Interviewer: The starting design is an 84-residue minibinder against a Leviviricetes coat protein.

Target: MAYSDPQTLTVSGNAKSLARTGSGIGNGVFQTSDGEYTLTILHTYGKRNRRAVRFQVKGFSSDPLTPSNNVPVTGQFSVTTDFPVQGIPVADQEALGAALATWLTAGTNANLKKLLGGEA

Starting design: SHKRKEMKKLAKQILQIIEDNAPVASPDAMDFLLEMFVAQADSDFGPNDEDVKGMREEVIAILAEAAKNPDAKETIRRMRAVVQ

Backbone model:
Amino acid sequence: MAYSDPQTLTVSGNAKSLARTGSGIGNGVFQTSDGEYTLTILHTYGKRNRRAVRFQVKGFSSDPLTPSNNVPVTGQFSVTTDFPVQGIPVADQEALGAALATWLTAGTNANLKKLLGGEA
Amino acid sequence: SHKRKEMKKLAKQILQIIEDNAPVASPDAMDFLLEMFVAQADSDFGPNDEDVKGMREEVIAILAEAAKNPDAKETIRRMRAVVQ
């Protein structure tokens, strides 16, 4: 079953509704109507199954040399999986992903905050 | 060669994704697809495999140009030539 349309992600307490703008075998694209947020889902197949989701934001920043000018800026978070075609059951793949997600958000995003602060 | 056939299958997947999303092509979408292609190709074949190096470099060039100057019709035309 495909991902539903629309997708809703909450950013800073604000629900963002992302309508499907692209779809096909192994791919899907969802965007807010103003294009500020994009969610992209891709799969590629070979000796390994690669699967990715990317949540991207577009915005503008002031040019420090010419403050009256705005420059486009982008940021994104992504999750990428890379598993062999055979040998690691789907349940174990799910468990690995769930463990990482829990690790990132536990303690009010403690590890996510460290990652964004440049800690290793 | 078997490696060339497998790389061609990967390139066909890339082409299909571009065709599916032609109306919403963007620099960021092409860059993401480039990242996925390189990662998949390198894990399947290694970054320096002589059998697939030519096709690998050609796909990278097409997607890198699309990431700078999106043109879905031109990108599709070039990718179709690669997978023939």

How does it sit?

Designer: All structures and binding effects here are computed, not measured. Two binder helices lie across the target's sheet. Helix 1 runs from target T44 and Y45 toward N27. Helix 2 starts by target Q56, covers L42 and A52, and ends at the G46–K47 loop.

Interviewer: Round one mutates the binder with Q13T+D20Y+V24S+A39E. What happens?

Designer: Binder Q13 hydrogen-bonds to the target's Y45 backbone, D20 to its I25 backbone and N27, and A39's backbone to its R50. V24 grazes target T21. The variant is far less likely to bind, by the model, and has no reliable placement. Lost helix 1 bonds may contribute, but no mutation is isolated.

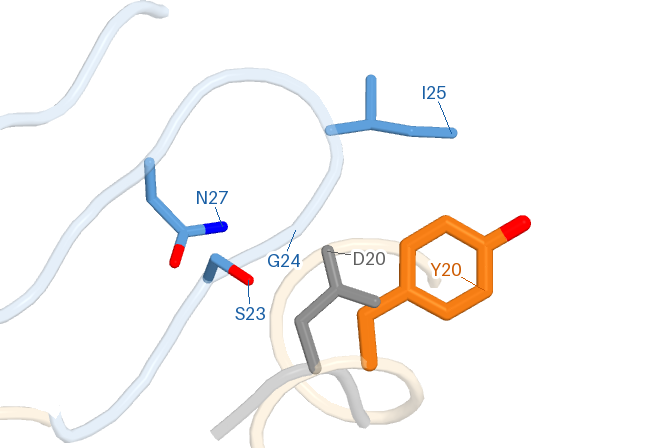
Binder D20Y, old side chain gray and new orange, with target S23, G24, I25 and N27 in blue. Dashes in these pictures mark polar contacts in a single prediction; the text follows the consensus of the predictions, so the two can differ.

Interviewer: What about I17V+V24Y+D31N+E35M?

Designer: Binder I17 touches target N27 and L42, V24 skims target T21, D31 has no stable partner, and E35 forms a salt bridge with target R54. Predicted affinity is lower. V17 keeps its partners and Y24 rests on target T21, but M35 loses the bridge, plausibly part of the cost.

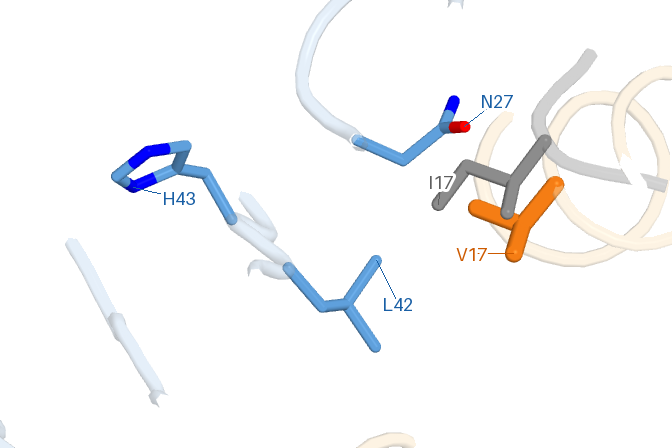
Binder I17V with target N27, L42 and H43.

Interviewer: And L10V+I14W+L33S+D44N?

Designer: Binder L10 and, faintly, I14 meet target T44, while L33 brushes target L42. D44 lies against target G46 and K47, hydrogen-bonding with the latter. The modelled interaction gets much weaker. With no dependable pose, the four effects can't be separated.

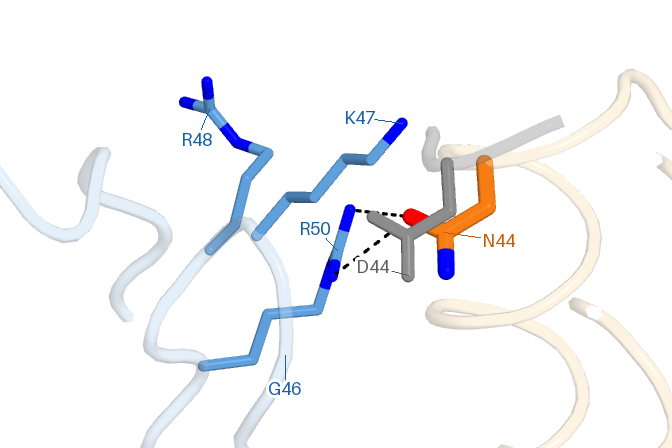
Binder D44N with target G46, K47, R48 and R50.

Interviewer: What does D44N do alone?

Designer: It changes only the aspartate holding that loop, and is predicted to be very harmful. The binder finds no convincing position. Asparagine is similar in size but neutral, so the target's backbone and nearby basic residues probably favor a carboxylate.

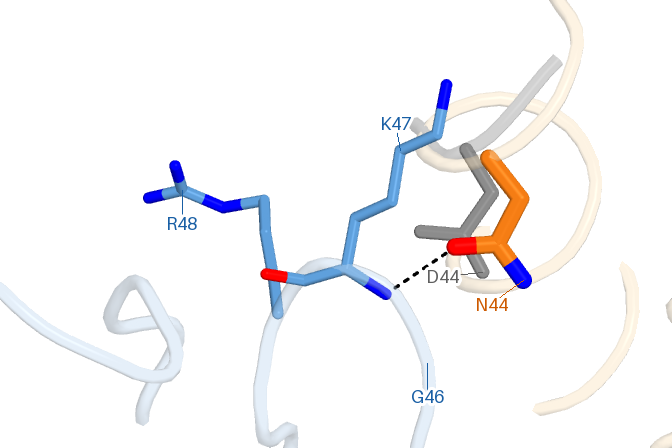
Binder D44N with target G46, K47 and R48.

Interviewer: How does L10V+V24H+D28T+M36I fare?

Designer: Binder L10 meets target T44, V24 grazes target T21, D28 bonds to target Q56, and M36 spans target L42, H43, R50 and A52. It is inferior by the score. H24 and T28 add hydrogen bonds, but V10 leaves target T44, and I36 touches only that threonine. Shorter, branched side chains may cover the sheet less well.

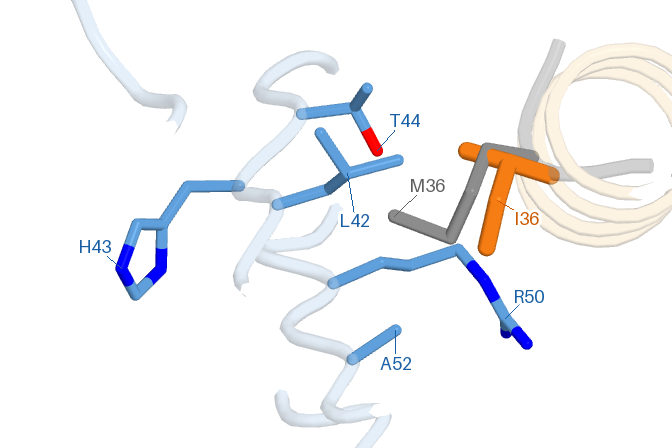
Binder M36I with target L42, H43, T44, R50 and A52.

Interviewer: And D28N by itself?

Designer: Binder D28 leans on and bonds to target Q56. The swap is predicted to be harmless but no real gain, so the start remains the working design. N28 bonds to target R54 and Q76, and binder D31 gains a salt bridge to that arginine. Losing the bonds to target Q56 and the I25 backbone may offset this.

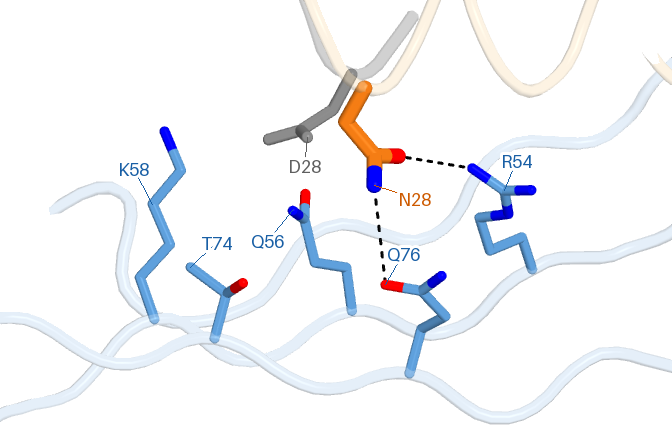
Binder D28N with target R54, Q56 and Q76.

Interviewer: What comes of L10Y?

Designer: Binder L10 sits against target T44. With tyrosine, predicted affinity is much lower. No trustworthy pose emerges, so it is only an inference that the ring is too bulky there.

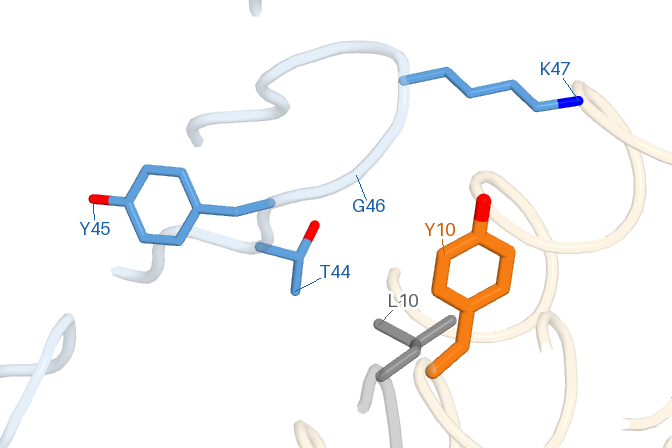
Binder L10Y with target T44, Y45, G46 and K47.

Interviewer: Next is V24S+F32I+A39Q+Q40F.

Designer: Binder F32 covers target T40, L42, A52 and R54, and Q40 bonds to target T44 and the R48 backbone. V24 is near target T21, and A39 meets target R50. By the model, binding is far less likely, and the placement is uncertain. Losing F32's ring or Q40's amide could each matter.

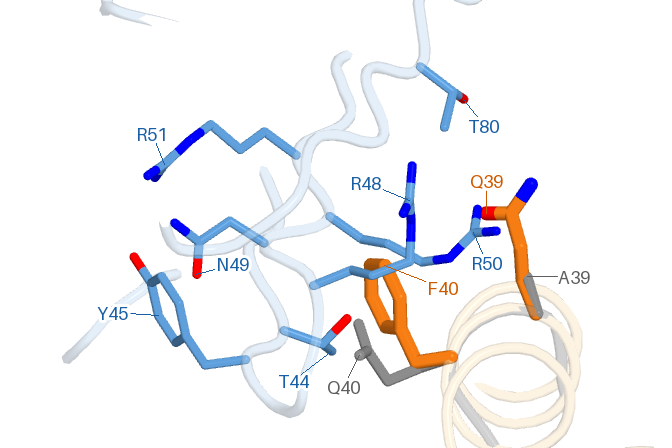
Binder Q40F+A39Q, laid onto the earlier design's pose, with target T44, R48 and R50.

Interviewer: What about D20E+M36Q+Q40I+E58Q?

Designer: Binder D20 bonds to target I25 and N27, M36 covers the patch around target L42, and Q40 bonds to target T44 and R48. E58, on helix 3, has no lasting contact. The variant is far inferior by the score, without a settled pose. Making a greasy contact polar and a polar contact greasy may be the trouble.

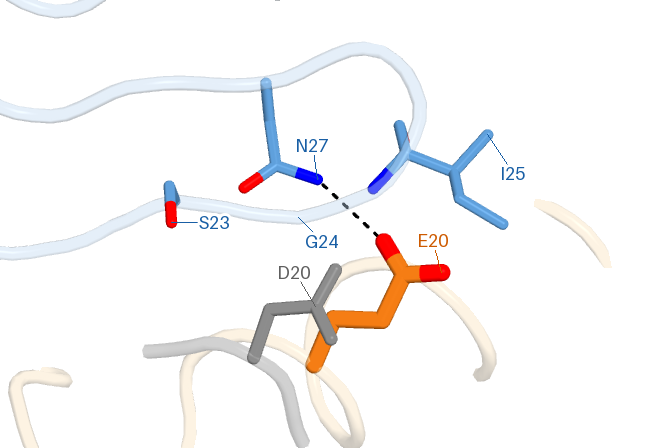
Binder D20E with target S23, G24, I25 and N27.

Interviewer: And Q13F+D28S+S43E+D44N?

Designer: Binder Q13, D28 and D44 bond to target Y45, Q56 and K47 respectively, while S43 just reaches target R48 and R50. The set is predicted to be very harmful, leaving no reliable complex. D44N does that alone, so this says little about the others.

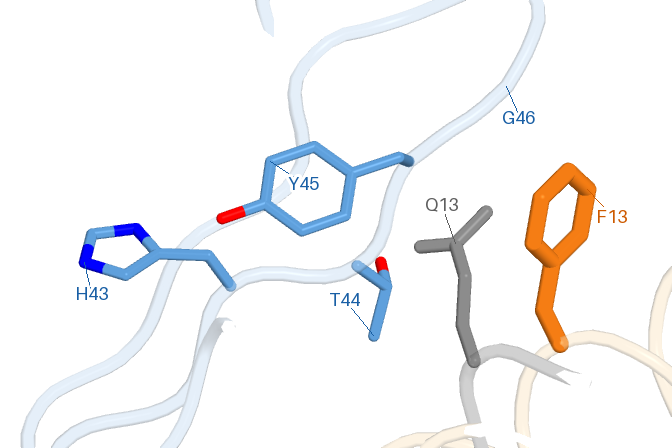
Binder Q13F with target H43, T44, Y45 and G46.

Interviewer: How about Q13Y+M36L+Q40Y+D44E?

Designer: The old residues all meet the target between L42 and A52, three of them through hydrogen bonds. The modelled interaction gets far weaker, and no clear arrangement results. Larger side chains may disrupt closely spaced backbone bonds. Keeping the charge at binder position 44 doesn't save this combination.

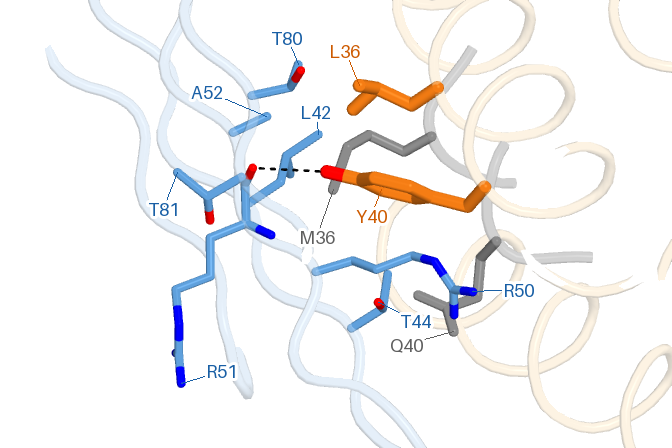
Binder Q40Y+M36L with target L42, T44, R50 and A52.

Interviewer: What does A29F do?

Designer: Binder A29, early in helix 2, has no regular contact with the target. Predicted affinity is much higher, and this becomes the working design. F29 lies on target V29, T40 and L42, apparently covering a largely nonpolar patch that alanine can't reach. Binder N21 and V24 also gain contacts, though I17 leaves target L42 and D20 loses its bond to target I25.

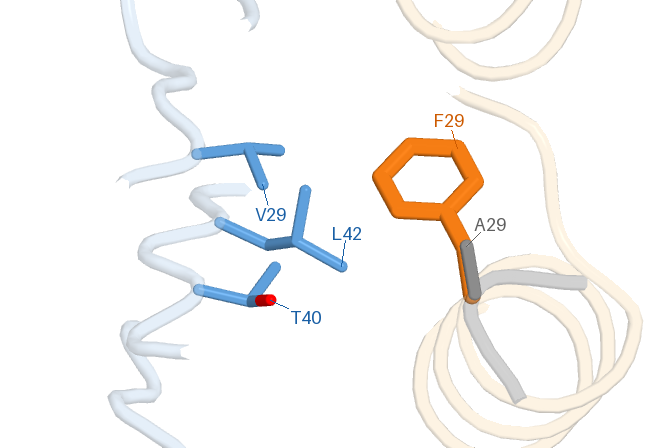
Binder A29F with target V29, T40 and L42.

Interviewer: On that design, what about S43Y?

Designer: Binder S43 only brushes target R48 and R50. The variant is much less likely to bind, by the model. Y43 rests against target R48 and bonds to it, so the contacts don't explain the drop.

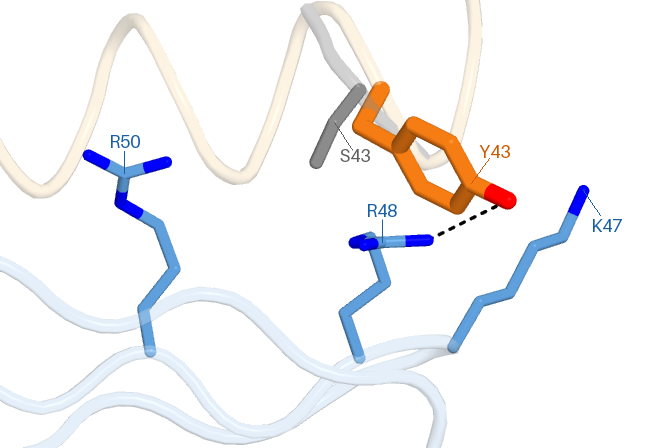
Binder S43Y with target K47, R48 and R50.

Interviewer: And F32Y?

Designer: Binder F32 sits among target T40, L42, A52 and R54. Adding the hydroxyl is predicted to be very harmful. Y32 loses target A52, and binder V24 loses target V29. Perhaps the polar tip fits poorly there and shifts the binder.

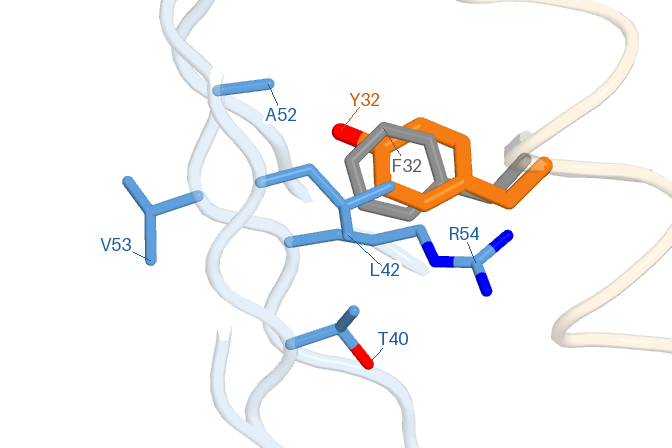
Binder F32Y with target T40, L42, A52, V53 and R54.

Interviewer: D28N returns, now beside F29. What happens?

Designer: Binder D28 still bonds to target Q56. With asparagine the modelled interaction gets stronger, and the mutation joins the working design. N28 again bonds to target R54 and Q76, binder D31 pairs with that arginine, and F32 now reaches target V53. The bond to target I25 is already gone, which may be why the gains count this time.

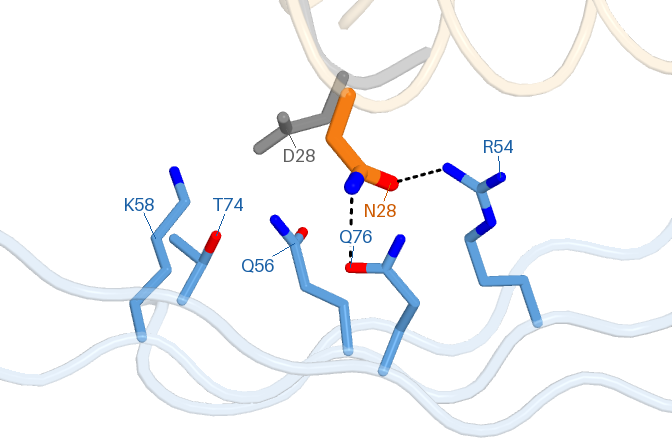
Binder D28N with target R54, Q56 and Q76.

Interviewer: What about S26G+L33A+I60T+V83I?

Designer: Binder L33 grazes target L42. S26 in the loop, I60 in helix 3 and V83 in helix 4 have no consistent target partner. The variant is superior by the score and is kept. The new residues add no contacts, though binder I17 regains target L42. The helices may settle differently, but no single mutation can take credit.

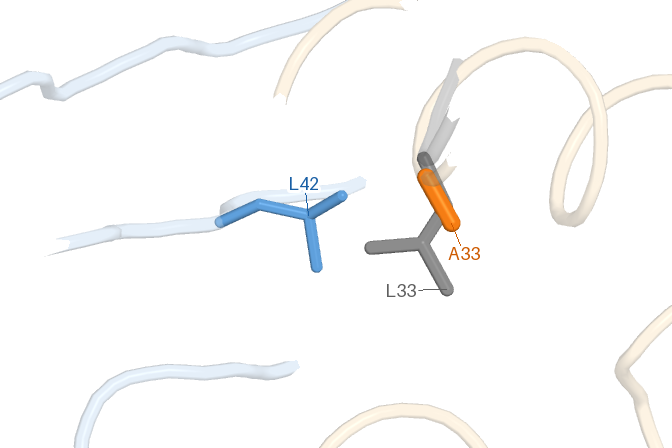
Binder L33A with target L42.

Interviewer: Which design is best overall?

Designer: The one carrying S26G+D28N+A29F+L33A+I60T+V83I. Its interface is confidently modelled, and its predicted affinity is far higher than the start's.

Final design: SHKRKEMKKLAKQILQIIEDNAPVAGPNFMDFALEMFVAQADSDFGPNDEDVKGMREEVTAILAEAAKNPDAKETIRRMRAVIQ

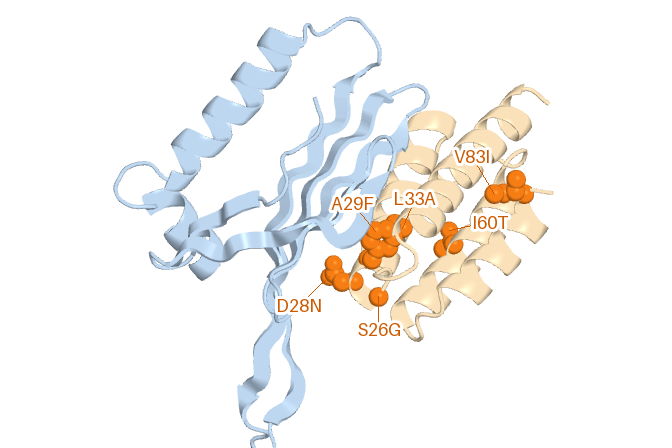
The final complex, target pale blue and binder pale orange, with side chains that differ from the start as orange spheres.

Interviewer: So what does this target want from a binder?

Designer: The predictions favor a nonpolar center around target L42, supplied by binder F29, F32 and M36, with I17 and L10 alongside. Polar groups surround it. Binder N28, D31 and E35 engage target R54, while D20 and N21 bond to target N27. Binder Q13, Q40 and D44 hold the target backbone from Y45 to R48, with aspartate clearly preferred over asparagine at 44.

They disfavor tyrosine at binder positions 10, 32 and 43, so extra bulk is no general remedy. Replacing Q13, D20, E35, M36 or Q40 also looks risky, though that evidence comes only from combined mutations.